Designing a nanobody against a four helix bundle protein

The target is a four helix bundle protein from Bacteroidota, with the sequence: MWPLYLADTKNFFIIARGSVTETMEHLSAAYDEKYIDENELNAGDAKCELVFKLVNGYINYLEKSKAQSK

The starting nanobody, numbered sequentially along its chain, is: QVQLQESGGGLVQAGGSLRLSCAASGRTHRIRAMGWFRKAPGKEREFVAAIYRALGTEYYADSVKGRFAFSRDNAKNTVYLQMNSLKPEDTAVYYCVASSRLSAEIYLPEVYNYWGQGTQVTVSS

All structures and outcomes here are a structural model's predictions, plausible but not verified by measurement.

Problem: Step 1 edits the starting binder, our first incumbent, with L55Y in CDR2 and S103Y in CDR3. How does it fare?

Solution: Predicted binding is reduced, so the incumbent stays. Like leucine, Y55 rests against target A46, E49 and L50, while Y103 only grazes target F52, as serine does. The rings add little, and binder T57 loses its hydrogen bond to target K53.

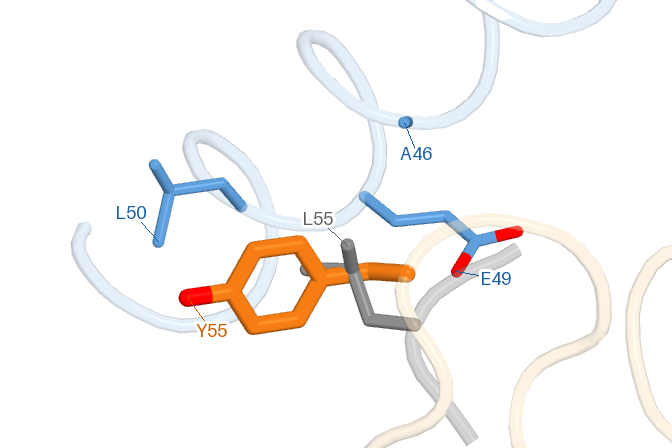
L55Y is shown with target A46, E49 and L50, with the old side chain gray, the new one orange and target residues blue. The close-ups each come from a single predicted structure, whose polar contacts are dashed; some don't hold up in repeat predictions, and the text doesn't count them.

Problem: What happens in step 2, when L55F is paired with L102Y in CDR3?

Solution: Predicted binding is much weaker, and both edits are dropped. F55 loses leucine's contact with target A46. Y102 keeps the packing against target M24, E49 and F52, and even adds a hydrogen bond to E49. Rigid rings may fit less well than leucines, though the contacts hardly explain so large a fall.

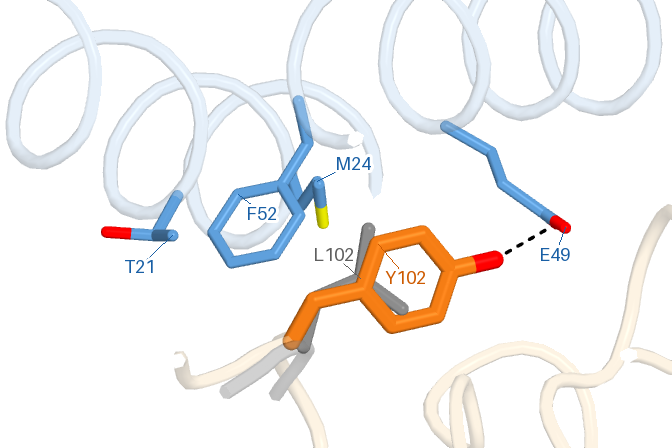
L102Y is shown with target T21, M24, E49 and F52.

Problem: Step 3 tries R101Y and A104Q, both in CDR3. What follows?

Solution: This is a poorer predicted binder and is set aside. Binder R101 forms a salt bridge with target E25, whereas tyrosine finds no lasting partner. Q104 reaches further than alanine and hydrogen-bonds to target R17, but that may not repay the lost charge pair.

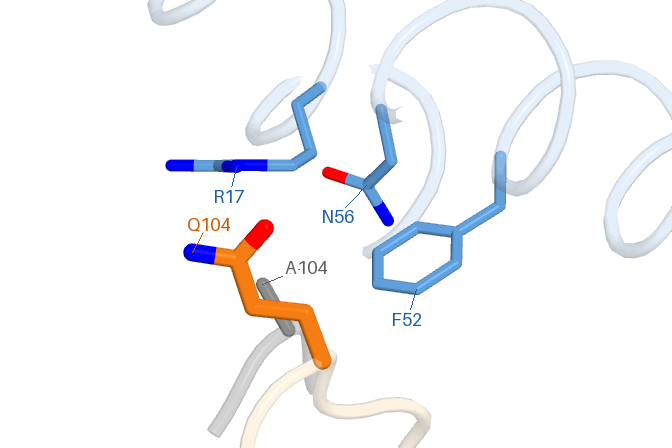
A104Q is shown with target R17, F52 and N56.

Problem: How does the binder respond in step 4 to R32L in CDR1 and Y52N in CDR2?

Solution: It is predicted to bind far more weakly, so neither edit stays. Binder R32 lies against target M24, hydrogen-bonds to its backbone and to S28, and pairs with D45. Leucine, lacking a polar tip, keeps only the M24 packing, a likely cost. N52 retains tyrosine's contact with target E49 and adds a hydrogen bond.

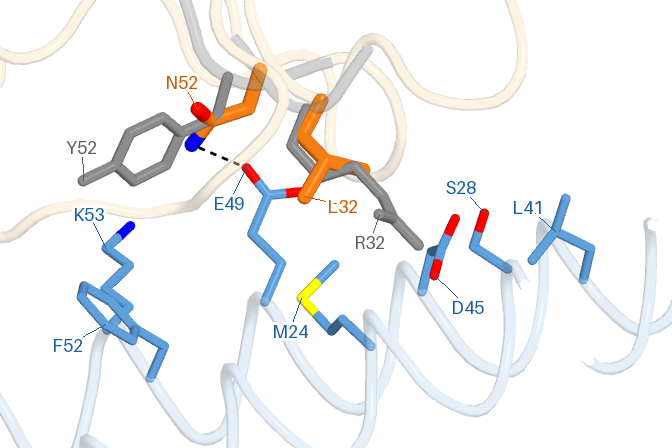
R32L and Y52N are shown with target M24, S28, D45, E49 and nearby residues.

Problem: What do Y52P and L102W do in step 5?

Solution: The design is far inferior by the score and is discarded. The model cannot place it reliably, so there are no new contacts to read. Proline may distort CDR2, or tryptophan may crowd leucine's place beside target M24, E49 and F52.

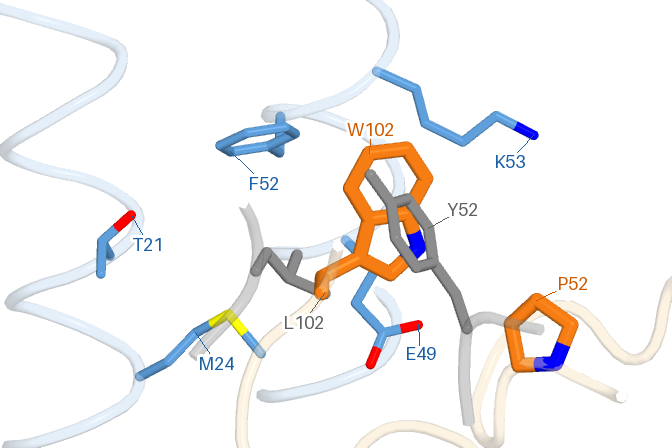
L102W and Y52P are shown with target T21, M24, E49, F52 and K53.

Problem: Step 6 combines R32W with L55S. What is the result?

Solution: Predicted binding is greatly reduced, and the incumbent stands. Again the binder's placement is uncertain. Tryptophan cannot form a salt bridge with target D45, and serine offers little surface to target A46 and L50, so either edit could be responsible.

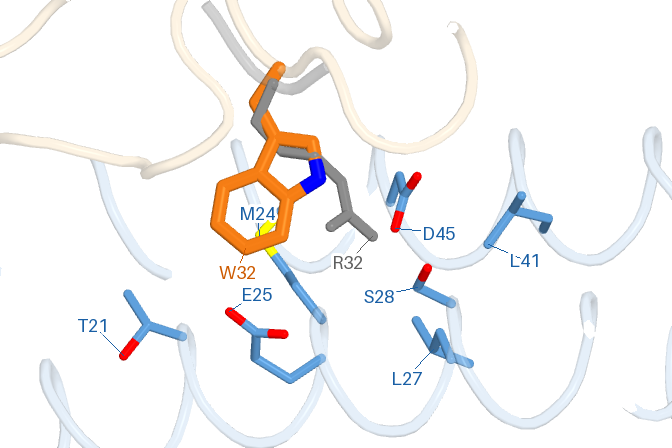
R32W is shown with target M24, S28, L41, D45 and nearby residues.

Problem: What about Y52F and R101K in step 7?

Solution: Predicted binding is essentially unchanged, and the incumbent is retained. Binder F52 keeps tyrosine's contact with target E49 and also meets target F52, so the hydroxyl looks dispensable. K101 lies against target T21 and E25 without arginine's salt bridge, which suggests that this particular bond is not essential.

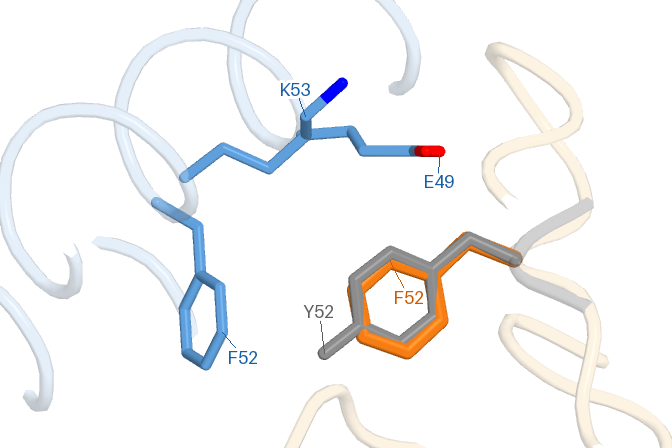
Y52F is shown with target E49, F52 and K53.

Problem: Step 8 introduces R32K, along with T57Y in CDR2. How does it compare?

Solution: This is a better predicted binder, and it becomes the incumbent. K32 gives up arginine's bond to the target M24 backbone but keeps the M24 packing, the S28 hydrogen bond and the D45 salt bridge, and now nestles against D45. Y57 trades threonine's hydrogen bond to target K53 for packing across E49 and K53. Binder Y52 also gains contact with target F52. Closer packing may explain the gain, but neither edit is tested alone.

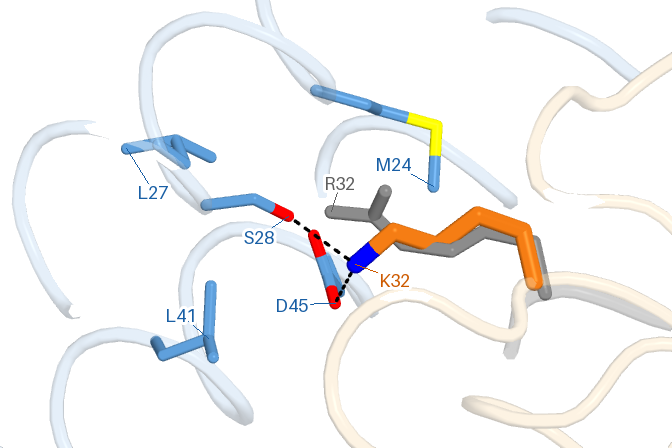
R32K is shown with target M24, L27, S28, L41 and D45.

Problem: Building on K32 and Y57, what does step 9 produce with R53Q in CDR2 and L102M?

Solution: Predicted binding is about the same, so the edits are not adopted. Binder R53, which initially bonds to target N42 and D45, only skims them in the incumbent, leaving glutamine little to lose. Flexible, nonpolar M102 preserves leucine's packing against target M24, E49 and F52, and adds a backbone hydrogen bond to T21.

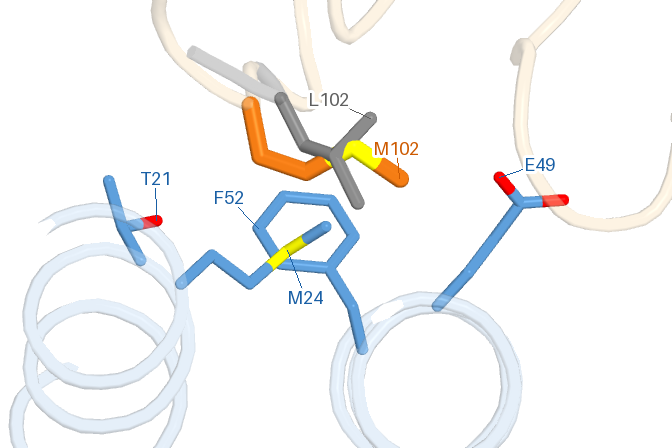
L102M is shown with target T21, M24, E49 and F52.

Problem: Step 10 applies R53T and the reversion Y57T. Where does that leave the design?

Solution: It is level by the score, and the incumbent remains. Like arginine, T53 makes only glancing contact. T57 gives up tyrosine's packing against target E49 but recovers the hydrogen bond to K53. Either residue seems workable at 57, hinting that K32 matters in step 8.

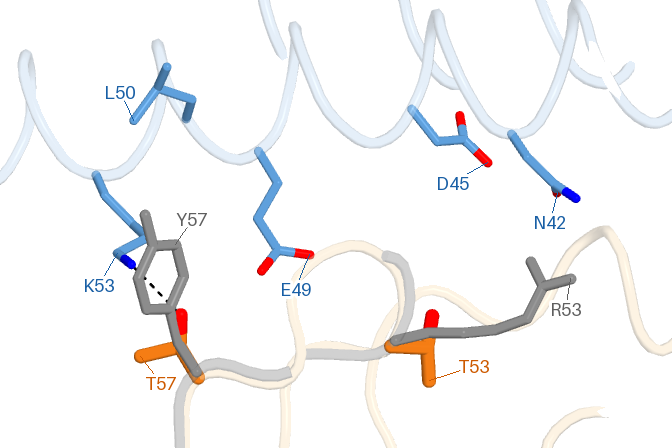
Y57T and R53T are shown with target N42, D45, E49, K53 and L50.

Problem: What comes of A54T and Y57V, both in CDR2, in step 11?

Solution: Predicted binding is weaker, and the pair is rejected. Binder A54 sits against target D45, A46 and E49. Threonine adds a hydrogen bond to E49 but packs only against A46. V57 scarcely reaches target K53, having neither tyrosine's length nor threonine's hydroxyl. Lost packing is a plausible cause.

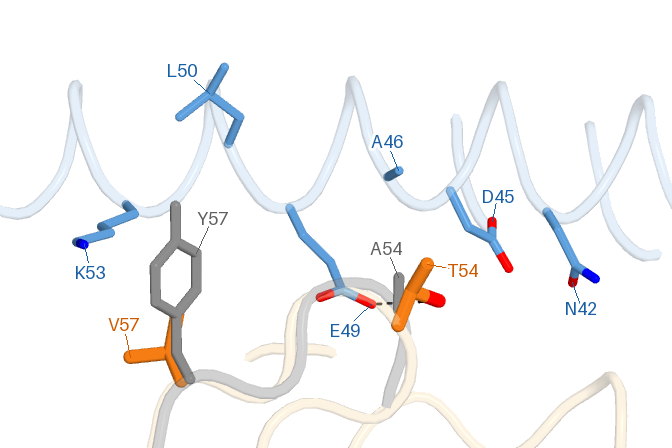
A54T and Y57V are shown with target D45, A46, E49, K53 and nearby residues.

Problem: How do A54L and Y57E perform in step 12?

Solution: The design is predicted to bind more weakly and goes no further. L54 reaches target N42 but loses alanine's packing against E49. E57 forms a salt bridge with target K53, yet also loses its E49 contact. An exposed charge pair often gains little, because water already satisfies both partners, and that may apply here.

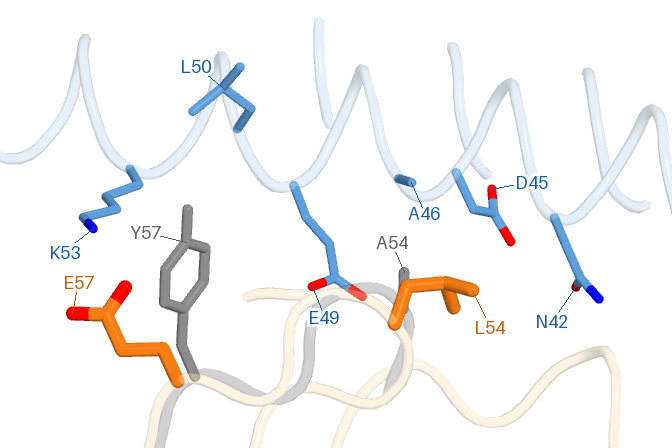
A54L and Y57E are shown with target N42, D45, A46, E49, L50 and K53.

Problem: Step 13 pairs R27G in CDR1 with Y57R. What is the effect?

Solution: The result is inferior by the score, so the incumbent holds. Glycine removes binder R27's salt bridge with target D32, while R57 puts a positive charge beside target K53, where tyrosine packs. Lost attraction and added repulsion could both contribute.

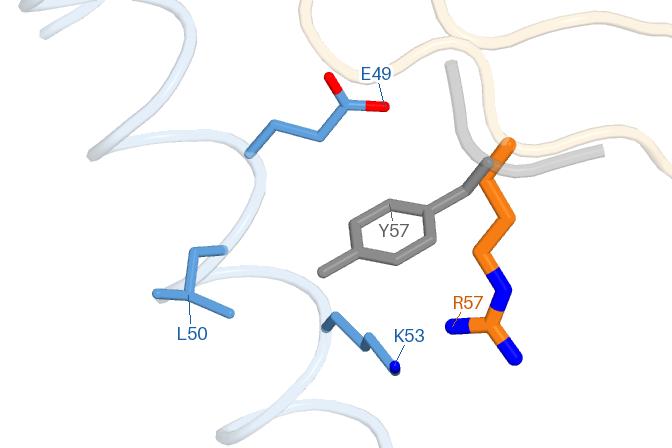
Y57R is shown with target E49, L50 and K53.

Problem: What happens with H29K in CDR1 and A54F in step 14?

Solution: Predicted binding is reduced, and neither edit is kept. Binder H29 lies against target Y31 and L41 and hydrogen-bonds to D32. Lysine keeps Y31 but exchanges the others for a salt bridge with target E38. F54 reaches target N42 while losing alanine's packing against D45 and E49. The new contacts apparently do not replace the old.

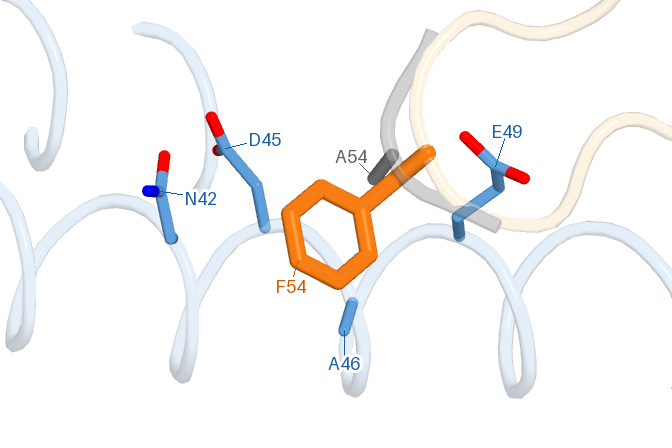
A54F is shown with target N42, D45, A46 and E49.

Problem: Step 15 revisits R53T, now with L102F. How does it turn out?

Solution: This is a much poorer predicted binder and is discarded. It docks differently, with T53 out of steady contact and F102 against target T21, M24 and E25, away from E49 and F52. Since R53T is tolerated in step 10, suspicion falls on the ring at 102, as with tyrosine and tryptophan.

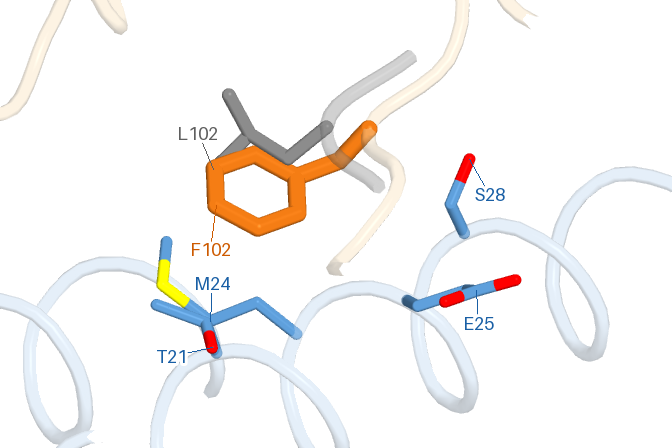
L102F is shown with target T21, M24, E25 and S28, with the old binder laid onto the new pose.

Problem: What does step 16 yield with R101Y and S103L?

Solution: Predicted binding is far weaker, leaving the incumbent in place. Y101 touches target E25 but loses arginine's salt bridge and its contact with T21. L103, like serine, merely brushes target F52. With lysine tolerated in step 7, a positive charge near E25 may matter more than the exact bond.

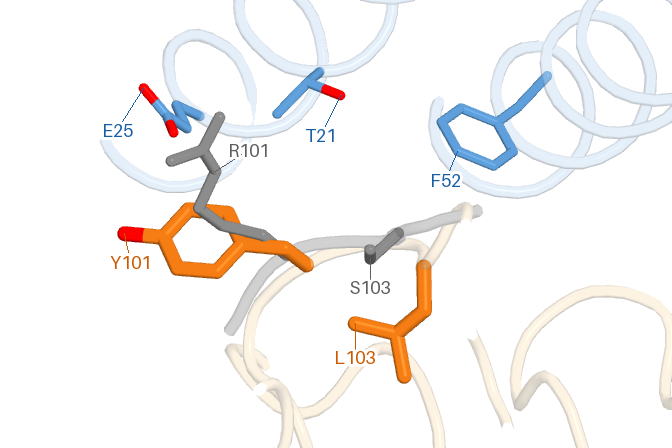
R101Y and S103L are shown with target T21, E25 and F52.

Problem: Step 17 tries S103L with R30N in CDR1. What changes?

Solution: The binder is predicted to bind more weakly, so both edits are dropped. R30 rests against target S28 and forms a salt bridge with D32, whereas short, neutral asparagine only grazes S28. L103 again finds little to grip, so it probably offers no compensation.

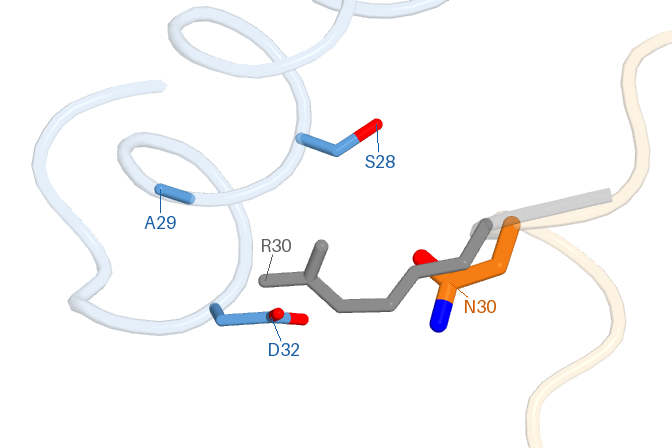
R30N is shown with target S28, A29 and D32.

Problem: How does step 18 fare with A33I in CDR1 and A54Q?

Solution: Predicted binding is improved, making this the incumbent. Q54 preserves alanine's packing against target D45, A46 and E49 and its backbone bond to E49, while extending to pack against N42 and hydrogen-bond to it. A flexible chain with an amide tip seems to suit this polar patch. Binder R53 also gains a backbone bond to target E49. Neither alanine nor isoleucine at 33 holds a target contact, though I33 could help by shaping the loop.

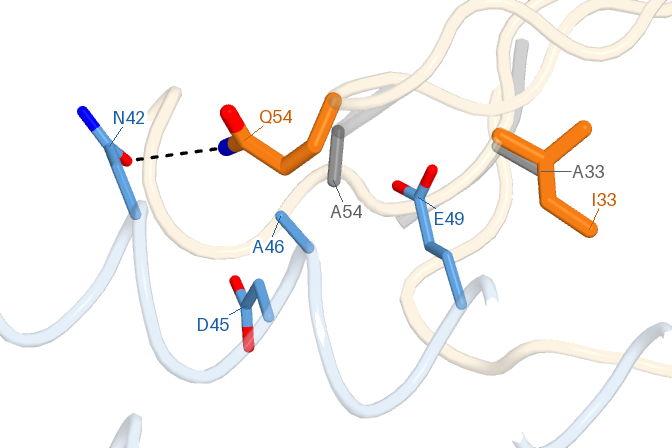
A54Q and A33I are shown with target N42, D45, A46 and E49.

Problem: From this incumbent, what do Q54I and Y57T do in step 19?

Solution: Predicted binding is weaker, and the incumbent stays. I54 covers the same target residues as glutamine but cannot hydrogen-bond to N42, and binder R53 loses its backbone bond to target E49. T57 keeps contact with target K53 and adds a hydrogen bond. Because Y57T is tolerated in step 10, losing glutamine is the likelier cause.

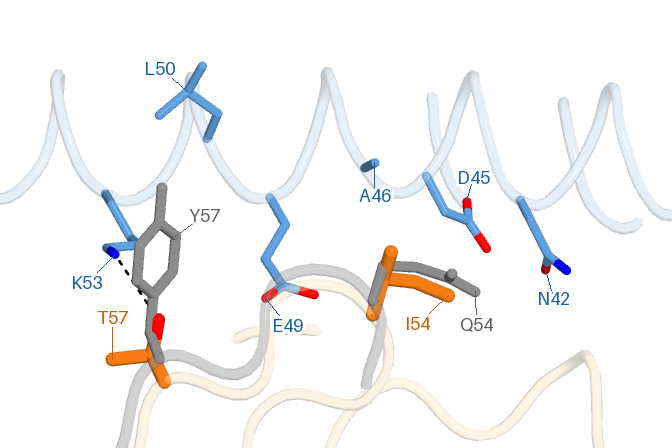
Q54I and Y57T are shown with target N42, D45, A46, E49, L50 and K53.

The best design is that of step 18, a better predicted binder than the start, with a confidently modelled interface. It carries R32K, A33I, A54Q and T57Y: QVQLQESGGGLVQAGGSLRLSCAASGRTHRIKIMGWFRKAPGKEREFVAAIYRQLGYEYYADSVKGRFAFSRDNAKNTVYLQMNSLKPEDTAVYYCVASSRLSAEIYLPEVYNYWGQGTQVTVSS

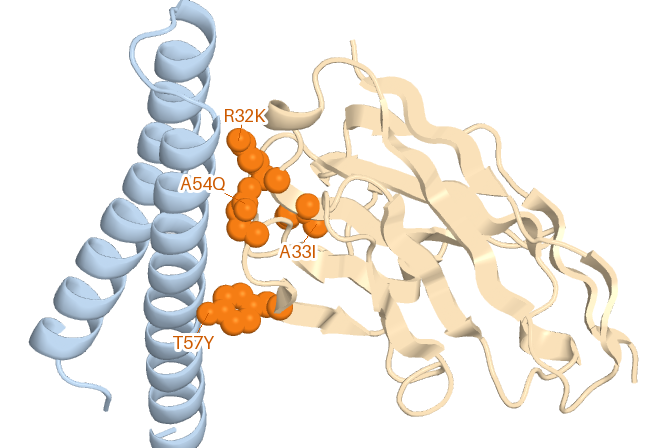
The final complex is shown with the target pale blue, the binder pale orange and the side chains that differ from the start as orange spheres.

The predictions favor a binder that meets this target's acidic helical face with well-placed positive charges: R27 and R30 at target D32, lysine at 32 by target D45, and arginine or lysine at 101 by target E25. Binder H29 covers target Y31 and L41. In CDR2, they favor tyrosine or phenylalanine at 52, glutamine at 54 reaching target N42, leucine at 55 against target A46, E49 and L50, and tyrosine or threonine at 57 beside target K53. Position 102 appears to need leucine or methionine against target M24, E49 and F52, while 53 tolerates smaller polar residues.

Since the edits come in pairs, each preference is an inference. The predictions disfavor rings at binder positions 55, 101 and 102, uncharged replacements at 32, large nonpolar residues at 54 or 103, and charges at 57. They also suggest that a new hydrogen bond or salt bridge is seldom worth the loss of existing packing.